Engineer: The target is a winged helix-turn-helix transcriptional regulator from Bifidobacterium: MRKTVIRRGEPPIISEILSALSDPTRREILESLRERSMSAGEISSMLQMKPSAVSYHLSYLYDSGLICRMRQENRLIYRLNLTAIDELIVYFVNLSKNDGTQSHDFSEKKE

The starting design is an antibody Fv: VH: EVQLVESGGGLVQPGGSLRLSCAASGFDIYFREIHWVRQAPGKGLEWVASIRLSEGSTYYADSVKGRFTISADTSKNTAYLQMNSLRAEDTAVYYCARLGMSPGSNYWGQGTLVTVSS VL: DIQMTQSPSSLSASVGDRVTITCRASQSVDDLLAWYQQKPGKAPKLLIYSADNLESGVPSRFSGSRSGTDFTLTISSLQPEDFATYYCQQDFDNSATFGQGTKVEIK

The two are predicted to dock like this:
């Protein structure tokens, strides 16, 4: 699993992924892709969206790194980028880590 | 801010080799498609190669397959174009770019000149 | 490979003219087409992404449209700073193919 590098004065690497996730339509697309890979046409039909709106959101997700695509004949087939999702999981796990110094404040004198 | 800075251009004889670098800042190249696009003097834009490390994928234009290799080093946040068996028609300004189709996803470097001449 | 046929290769126009540039894809590329402006000695600048979306900071006189595999860049009223070369670029397959370019010159 690849570690995210954050430096002072630069946006976090994760910030582009989080921006892509901020839109409820893009989250709905991602959840649909969890079940199977799909073309833009299949997503448009399933979510009852205009093709141009689907294309916009898929480009946003693809450019963020959250989804992959593969050409199949005359269609693009989209799927989750599990590597990118793993990086996001690692980011949140690292945020939640307790290194052992914080827990003593409230539990050290339990009766 | 996002920046792409190419380096490594210069004069090289036909049949020679050269390695271009594309140093990226403001984003992690691991998650982004990085492209090389070239432009011969007085000519149009020609796509050369791309890499997306998170998928382990690389792609090449037919004109450079077998001679050029795109790669990247995430520890340096840098992409590379190794150019072998250079020909006169490879003479161009080489741009490193993100060619995104979403808001704020398209960025170009300033280019580096490669001249292949006897 | 997807070929992008751009026309015209050059045109002469006066300030205030309406300018139309066409790009035809050899097959469907969905809406995955961009338009760029390039001035001499500079890197290309994105104008339009995904066929008809205006990039931030690009004047509203620029617009894009799609009809099937035909894409059009329109400049509604040409300004002095618009004399440049324009390129289309598809993003449907892994090759990011560009059109040949259209040079817009002062008449």
């Amino acid at each position: 699993m690849r570690k995210t590098v954050i430096r002072r004065g630069e946006p976090p690497i994760i910030s582009e992924i989080l921006s892509a996730l901020s839109d409820p339509t893009r989250r709905e697309i991602l959840e649909s892709l969890r079940e199977r890979s799909m073309s833009a046409g299949e997503i448009s039909s399933m979510l009852q969206m205009k093709p141009s709106a689907v294309s916009y959101h898929l480009s946003y997700l693809y450019d963020s790194g959250l989804i992959c695509r593969m050409r199949q004949e005359n269609r693009l087939i989209y799927r989750l980028n599990l590597t990118a999702i793993d990086e996001l999981i690692v980011y949140f796990v690292n945020l939640s880590k307790n290194d052992g110094t914080q827990s003593h404040d409230f539990s050290e004198k339990k009766e | 801010e996002v920046q792409l800075v190419e380096s490594g251009g210069g004069l090289v004889q036909p049949g020679g080799s050269l390695r271009l670098s594309c140093a990226a800042s403001g984003f992690d190249i691991y998650f982004r498609e990085i492209h090389w696009v070239r432009q011969a003097p007085g000519k149009g834009l020609e796509w050369v190669a791309s890499i997306r490390l998170s998928e382990g994928s690389t792609y090449y234009a037919d004109s450079v397959k077998g001679r050029f290799t795109i790669s990247a080093d995430t520890s340096k946040n840098t992409a590379y174009l190794q150019m072998n068996s250079l020909r006169a028609e490879d003479t161009a300004v080489y741009y490193c770019a993100r060619l995104g189709m979403s808001p704020g996803s398209n960025y170009w470097g300033q280019g580096t000149l490669v001249t292949v001449s006897s | 490979d997807i070929q992008m046929t751009q026309s015209p290769s050059s045109l002469s126009a006066s300030v205030g003219d309406r300018v139309t540039i066409t790009c035809r894809a050899s097959q469907s590329v969905d809406d995955l087409l961009a338009w760029y402006q390039q001035k001499p000695g500079k890197a290309p600048k994105l104008l339009i992404y995904s066929a008809d979306n205006l990039e931030s900071g690009v004047p509203s006189r620029f617009s894009g449209s799609r009809s099937g595999t035909d894409f059009t860049l329109t400049i509604s009223s040409l300004q002095p700073e618009d004399f440049a070369t324009y390129y289309c670029q598809q993003d449907f397959d892994n090759s990011a193919t560009f059109g040949q370019g259209t040079k817009v010159e002062i008449k």

How does it sit?

Analyst: All structures and outcomes here are computed from predicted interfaces, not measured. Numbering is sequential along each chain; binder residues are marked heavy or light, and the rest are the target's.

CDR-H3 lies against the helix bearing target Tyr56, Tyr60 and Asp63, with heavy Met101, Ser102 and Ser105 all hydrogen-bonding to that aspartate. CDR-H1 and CDR-H2 meet at target Tyr62, while heavy Arg32 and Arg98 form salt bridges with target Glu16. CDR-L3 covers the strand region around target Arg69 and Arg71. This design is our first template.

Engineer: Heavy Gly26, in CDR-H1, has no stable contact. Would heavy Gly26→Arg strengthen the grip?

Analyst: No, predicted binding stays roughly where it was. The arginine rests against Pro11, but heavy Phe31 loses target Ile13 and light Tyr49 loses target Tyr56, perhaps cancelling any benefit. The change is not kept.

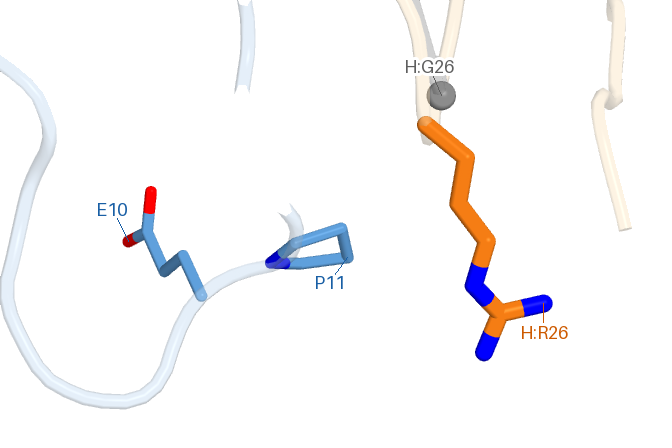
Heavy Gly26→Arg near target Glu10 and Pro11, with the old residue gray, the new one orange and target residues blue. Each close-up shows one of several predicted models, with close polar atoms joined by dashes; only those that persist from model to model count as bonds in the text.

Engineer: Next is heavy Asp28→Ser + Phe31→Tyr + Met101→Leu. The aspartate grazes Ile13, the phenylalanine packs against Ile13, Ala84 and Glu87, and the methionine's backbone bonds to Asp63. Would this bind better or worse than the template?

Analyst: Worse, by prediction. The serine still grazes Ile13, and the tyrosine adds Gly65 and a hydrogen bond to Glu87, but the leucine only brushes Ser59. Although the light chain gains some packing, CDR-H3's backbone bonds to Asp63 disappear, as do contacts with Thr83 and Asn81. Those losses may dominate, though no single change can be blamed.

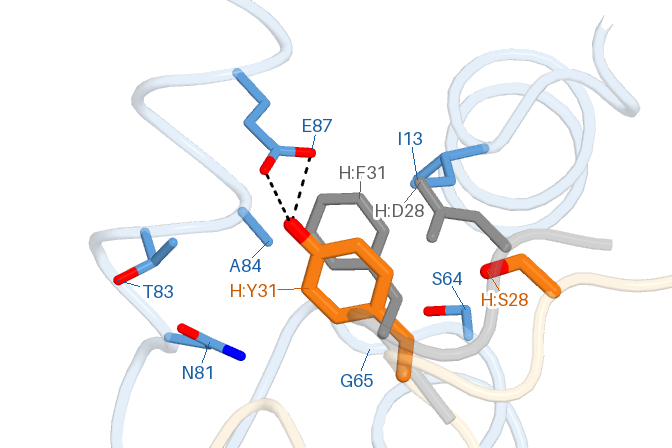
Heavy Phe31→Tyr + Asp28→Ser with target Ile13, Gly65, Ala84 and Glu87.

Engineer: Heavy Glu33, in CDR-H1, packs against Tyr62 and hydrogen-bonds to it. True or false: heavy Glu33→Asn would boost affinity.

Analyst: True, predicted affinity goes up, and this becomes the template. Asparagine makes the same contacts, so they don't explain the gain. Possibly a shorter, neutral side chain costs less to bury beside the ring than a carboxylate does.

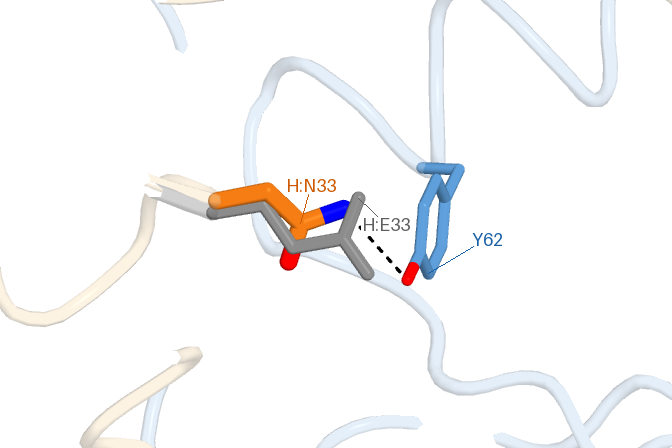
Heavy Glu33→Asn beside target Tyr62.

Engineer: That asparagine shares Tyr62 with heavy Arg52 of CDR-H2, which also bonds to the backbones of target Tyr62 and Ile67. Heavy Pro103, in CDR-H3, lies against target Tyr56 and Tyr60. Would heavy Asn33→Gly + Arg52→Gly + Pro103→Val disrupt binding?

Analyst: Yes, modelled binding is severely disrupted, and there is no reliable pose to read contacts from. Stripping the side chains around Tyr62 while loosening CDR-H3 plausibly removes too much support.

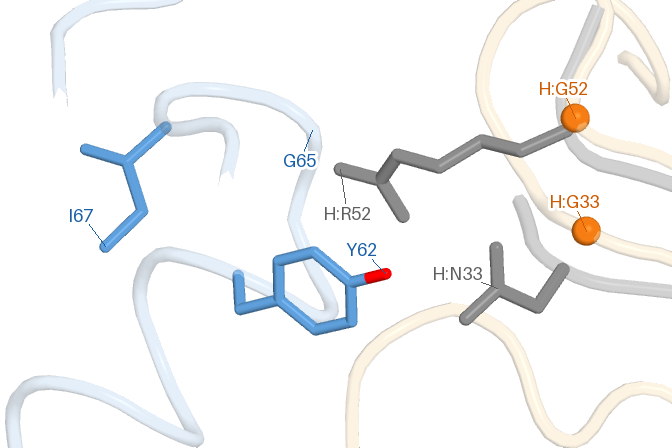
Heavy Arg52→Gly + Asn33→Gly laid onto the template's pose, with target Tyr62, Gly65 and Ile67.

Engineer: Heavy Gly26 now brushes target Pro12, the proline sits on its tyrosines, and light Asp91, in CDR-L3, holds target Arg69 by a salt bridge and a backbone bond. Does heavy Gly26→Met + heavy Pro103→Leu + light Asp91→Ala reduce affinity?

Analyst: Yes, computed affinity decreases. Methionine reaches Glu10 and Pro11, but leucine finds no lasting contact, alanine keeps only the backbone bond, and heavy Ser102 stops packing against target Asp63. The lost packing, the lost salt bridge or both could be responsible.

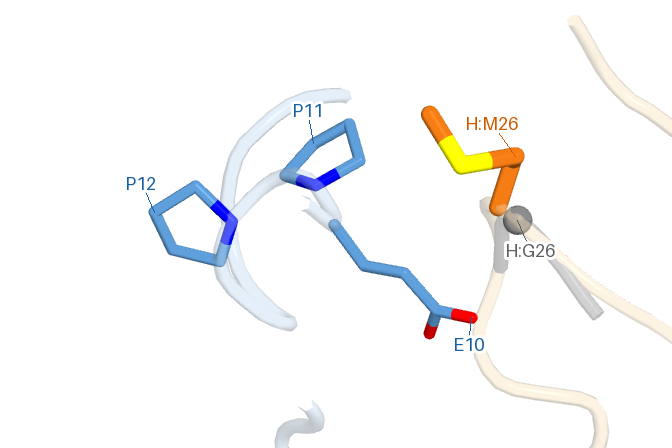
Heavy Gly26→Met near target Glu10, Pro11 and Pro12.

Engineer: Heavy Arg32, in CDR-H1, pairs with target Glu16 and bonds to the backbones of Asp63 and Ser64. In CDR-L1, light Gln27 bonds to target Arg71 and light Asp31 touches target Ser55. Would heavy Arg32→His + light Gln27→Gly + light Asp31→Ser strengthen the grip?

Analyst: No, predicted binding hardly moves, so the template stays. Histidine keeps the Asp63 backbone bond and touches Ser64 but loses Glu16. Glycine lets go of Arg71, and serine skims Ser52 and Ser55. The lost contacts seem dispensable, perhaps partly because heavy Arg98 also pairs with target Glu16.

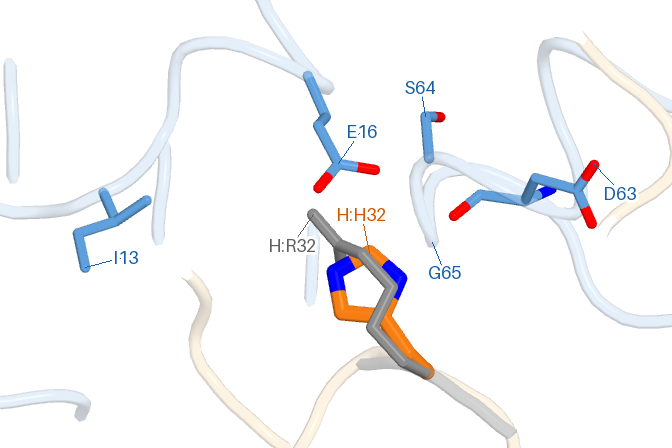
Heavy Arg32→His with target Glu16, Asp63 and Ser64.

Engineer: Heavy Ser105, in CDR-H3, touches and hydrogen-bonds to Asp63. Would heavy Ser105→Thr bind better or worse?

Analyst: Neither; it is predicted to be about the same and is not kept. Threonine preserves both contacts, presumably because it retains the hydroxyl and its methyl fits.

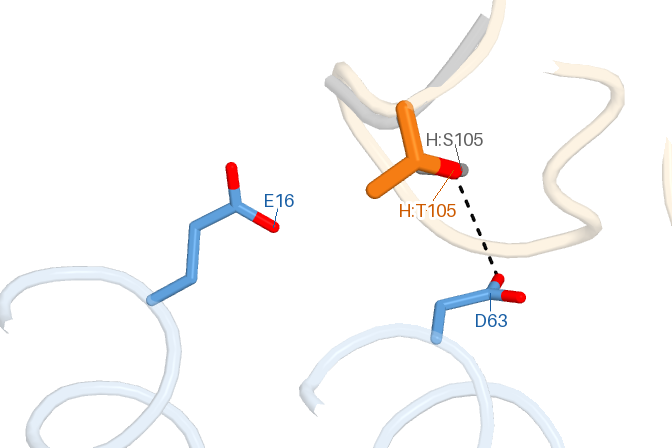
Heavy Ser105→Thr with target Glu16 and Asp63.

Engineer: Nearby, heavy Ser102 packs against target Tyr60 and Asp63, bonding to the latter through both backbone and side chain. True or false: heavy Ser102→Asn would boost affinity.

Analyst: False; predicted affinity goes down. Asparagine keeps Tyr60 but trades Asp63 for the Ser59 backbone. Heavy Met101 and Ser105 also lose their bonds to target Asp63, and the proline leaves Tyr60. Even a modestly larger residue appears to unsettle the loop.

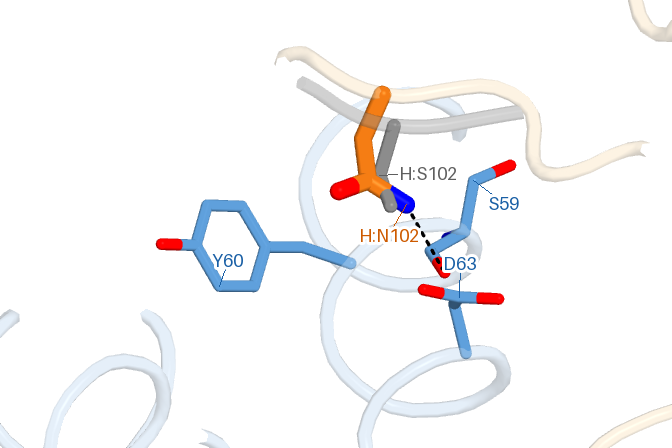
Heavy Ser102→Asn with target Ser59, Tyr60 and Asp63.

Engineer: Light Asp31 rests on target Ser55. Would light Asp31→Asn disrupt binding?

Analyst: No, modelled binding looks undisturbed, and the template stands. Asparagine only brushes Ser52 and Ser55, suggesting that neither charge nor close packing matters much here.

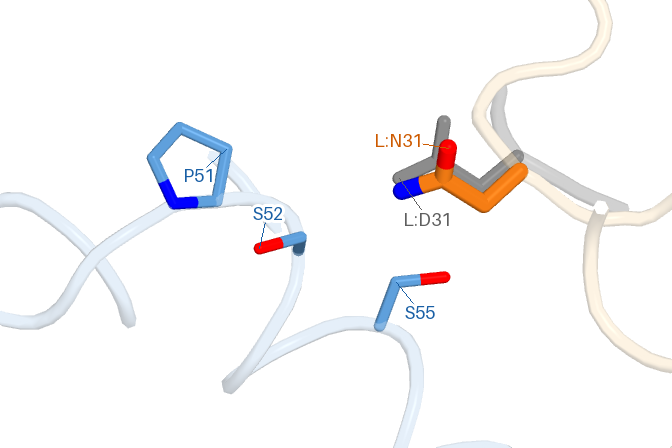
Light Asp31→Asn near target Pro51, Ser52 and Ser55.

Engineer: Does heavy Pro103→Thr, replacing the ring that lies against Tyr56 and Tyr60, reduce affinity?

Analyst: Yes, affinity is expected to fall. Threonine scarcely reaches Tyr56, and heavy Ser102 loses its packing against target Asp63. Proline probably offers both a nonpolar face for the tyrosines and a constraint on the loop's shape.

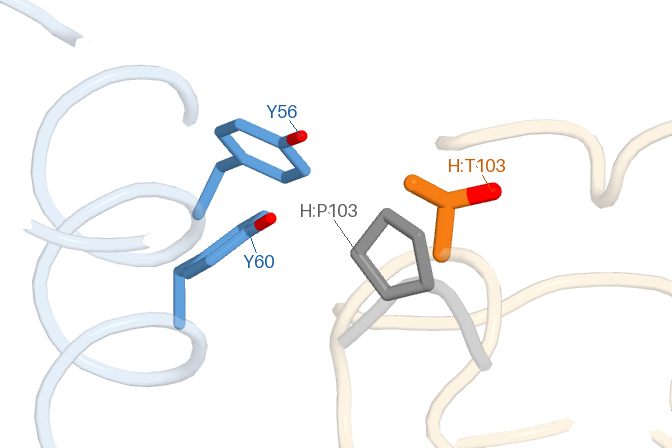
Heavy Pro103→Thr with target Tyr56 and Tyr60.

Engineer: Heavy Glu55, in CDR-H2, sits against target Cys68. Would heavy Glu55→Phe strengthen the grip?

Analyst: No, it greatly weakens the predicted grip. Phenylalanine touches Tyr62 as well as Cys68, but heavy Arg52 loses its bond to the target Ile67 backbone, and heavy Phe31 loses target Thr83. The ring may crowd the arginine out of position.

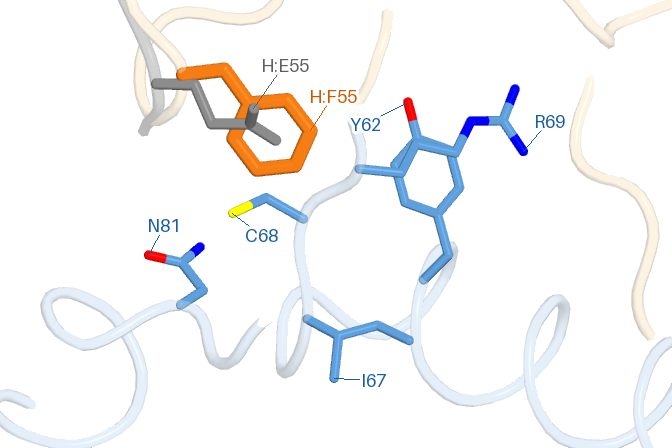
Heavy Glu55→Phe with target Tyr62, Ile67 and Cys68.

Engineer: Take heavy Arg52→Asn + heavy Ser102→Tyr + light Asp31→Gly. The arginine holds Tyr62 and Ile67, the serine Tyr60 and Asp63, and the aspartate Ser55. Better or worse than the template?

Analyst: Far worse, by prediction. Asparagine bonds only to Tyr62, and glycine grazes Ser55. Tyrosine packs along Ser59, Tyr60 and Asp63 and still bonds to Asp63, but no longer through its backbone. Neighbours pick up Tyr62 and Ser55, while contacts with Thr83 and Asn81 go and the proline leaves Tyr60. Both heavy changes are plausible causes, but this round cannot separate them.

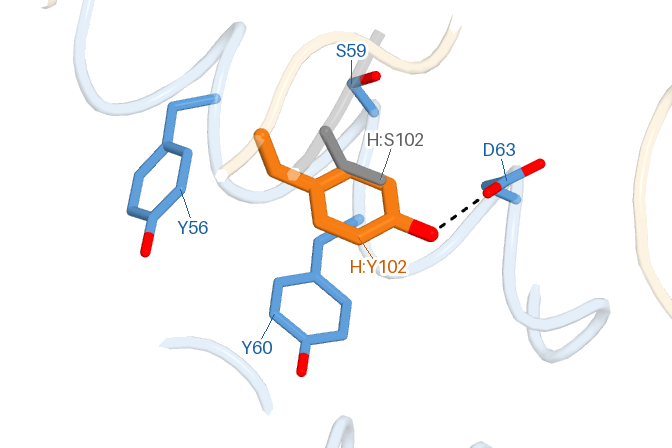
Heavy Ser102→Tyr with target Tyr56, Ser59, Tyr60 and Asp63.

Engineer: True or false: heavy Ser102→Arg, replacing that same serine on Tyr60 and Asp63, would boost affinity.

Analyst: False; computed affinity drops sharply. Arginine forms salt bridges with Glu16 and Asp63 and bonds to Tyr60, yet the pose shifts. Heavy Met101 loses its backbone bond and the proline loses both tyrosines. Complementary charge apparently cannot make up for excess bulk here.

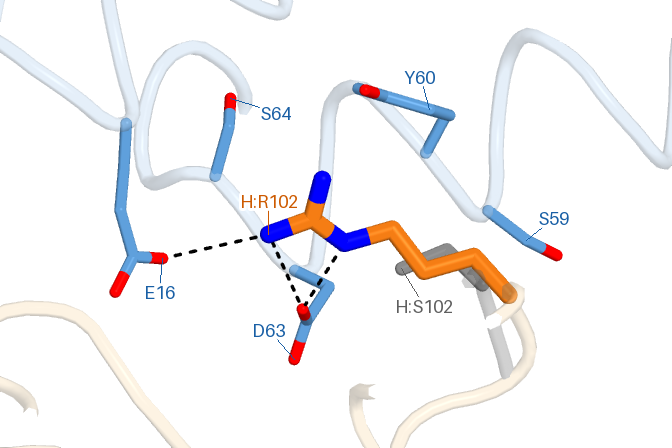
Heavy Ser102→Arg with target Glu16, Tyr60 and Asp63.

Engineer: In CDR-H1, heavy Tyr30 touches target Arg2 and Thr83, and heavy Arg32 holds target Glu16, Asp63 and Ser64. Light Ser95, in CDR-L3, has no regular partner. Would heavy Tyr30→Phe + heavy Arg32→Lys + light Ser95→Arg disrupt binding?

Analyst: No, it enhances predicted binding and becomes the template. Phenylalanine keeps Thr83, lysine keeps the salt bridge and both backbone bonds, and the new arginine has no settled contact. Some packing elsewhere, against Thr83, Ser55 and Tyr56, is lost. The contacts don't account for the gain, and the credit belongs to the set.

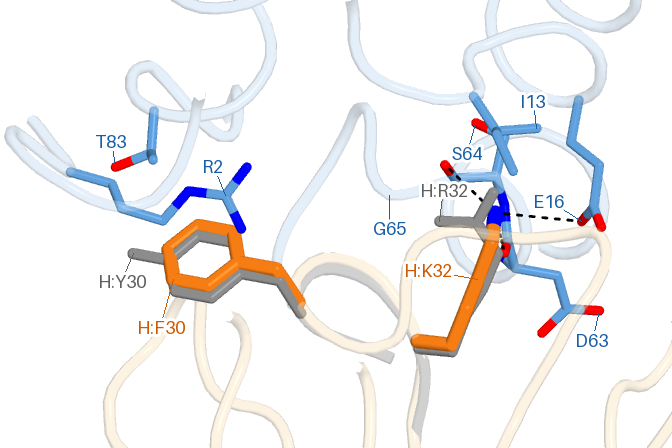
Heavy Arg32→Lys + Tyr30→Phe with target Arg2, Glu16, Asp63, Ser64 and Thr83.

Engineer: Now heavy Pro103→Val + heavy Ser105→Tyr + light Asp91→Gly. The proline meets Tyr56 and Tyr60, the serine Asp63, and the aspartate Arg69. Does this reduce affinity?

Analyst: Yes, predicted affinity falls steeply, and the binder cannot be placed with confidence. Bulk beside Asp63 may compound the loss of the proline and the salt bridge.

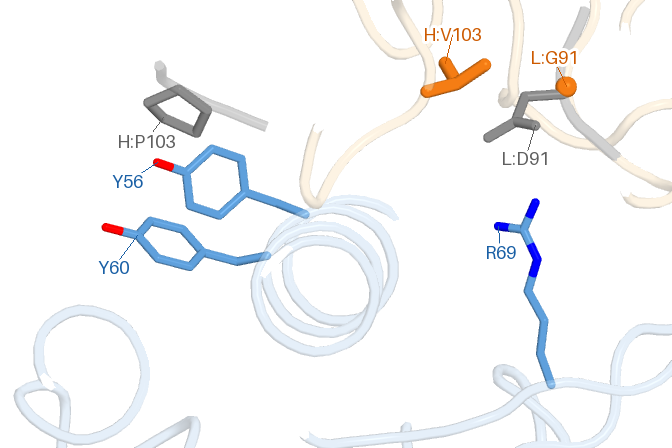
Heavy Pro103→Val + light Asp91→Gly laid onto the template's pose, with target Tyr56, Tyr60 and Arg69.

Engineer: Light Asn94, in CDR-L3, hydrogen-bonds to target Tyr62 and Arg69. Would light Asn94→Gly strengthen the grip?

Analyst: No, modelled binding stays about where it was, and the change is not kept. Both bonds vanish, but light Asp93 gains a salt bridge with target Arg71, which may compensate.

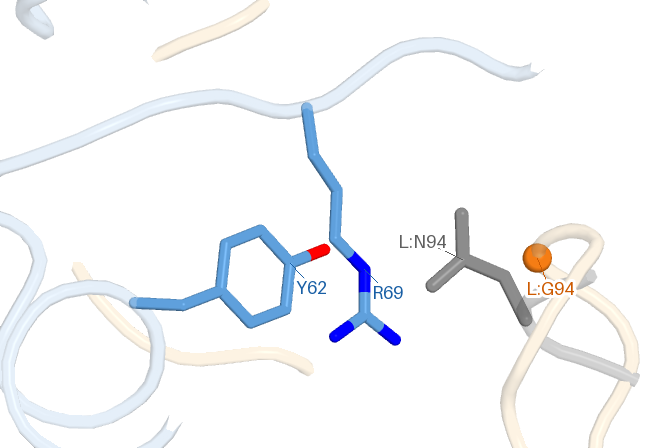
Light Asn94→Gly with target Tyr62 and Arg69.

Engineer: Heavy Phe30 touches target Thr83, heavy Lys32 holds target Glu16, Asp63 and Ser64, and heavy Ser54, in CDR-H2, bonds to target Asn81. Would heavy Phe30→Tyr + Lys32→Arg + Ser54→Gln bind better or worse?

Analyst: Much worse, in the prediction. Arginine keeps the polar contacts and the light chain regains Ser55 and Tyr56, but tyrosine only skims Thr83, and glutamine brushes Gly65 and Asn81 without the hydrogen bond. Since two changes merely restore earlier residues, the longer glutamine is the likeliest cause, though it is not isolated.

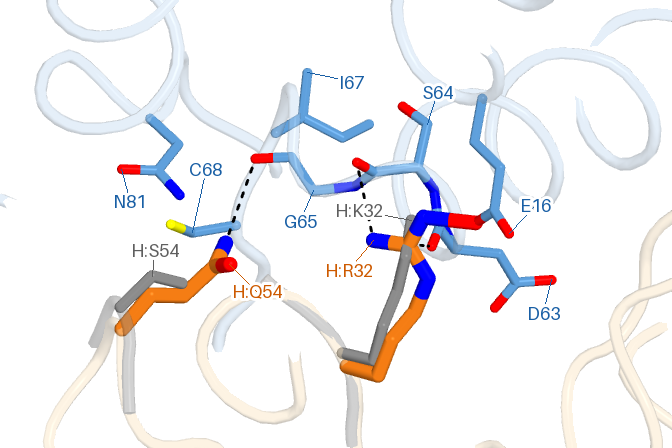
Heavy Lys32→Arg + Ser54→Gln with target Glu16, Asp63, Ser64, Gly65 and Asn81.

Engineer: True or false: light Asn94→Thr, replacing the amide bonded to Tyr62 and Arg69, would boost affinity.

Analyst: False; predicted affinity stays level, and the template stands. Threonine makes no lasting contact. New salt bridges, from light Asp93 to target Arg71 and heavy Asp28 to target Arg7, may offset the loss.

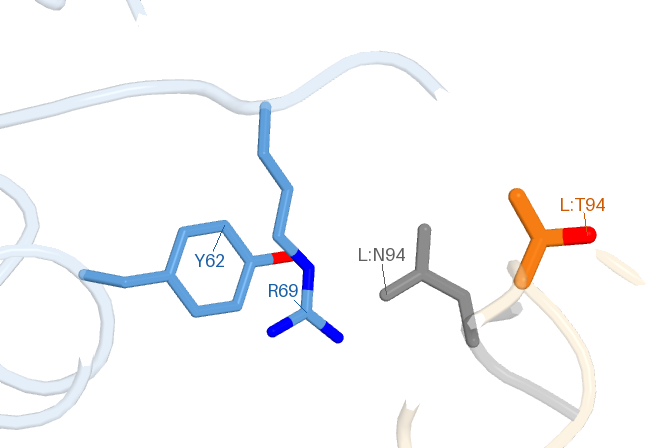
Light Asn94→Thr with target Tyr62 and Arg69.

Engineer: Which design comes out best?

Analyst: The one carrying heavy Tyr30→Phe + heavy Arg32→Lys + heavy Glu33→Asn + light Ser95→Arg. It is predicted to bind better than the start, with a confidently modelled interface: VH: EVQLVESGGGLVQPGGSLRLSCAASGFDIFFKNIHWVRQAPGKGLEWVASIRLSEGSTYYADSVKGRFTISADTSKNTAYLQMNSLRAEDTAVYYCARLGMSPGSNYWGQGTLVTVSS VL: DIQMTQSPSSLSASVGDRVTITCRASQSVDDLLAWYQQKPGKAPKLLIYSADNLESGVPSRFSGSRSGTDFTLTISSLQPEDFATYYCQQDFDNRATFGQGTKVEIK

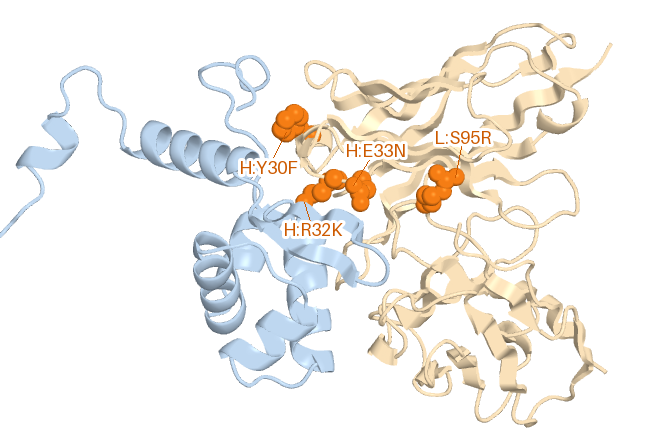
The final complex, with the target pale blue, the binder pale orange and side chains that differ from the start as orange spheres.

Engineer: What does this target want from a binder?

Analyst: The predictions favor small hydroxyl side chains around target Asp63, with serine at heavy 102 and serine or threonine at heavy 105, and proline at heavy 103 against target Tyr56 and Tyr60. Around target Tyr62, they prefer asparagine to glutamate at heavy 33.

Combined changes suggest, less firmly, keeping heavy Arg52 for the target backbone, heavy Ser54 for target Asn81 and light Asp91 for target Arg69. Heavy Phe30 on target Thr83 and heavy Lys32 at target Glu16 are favored as a set with light Arg95. Light 31 and 94 tolerate substitution.

Avoid enlarging heavy 102, replacing the proline or putting phenylalanine at heavy 55. In these predictions, new contacts do not pay when they cost the existing backbone hydrogen bonds.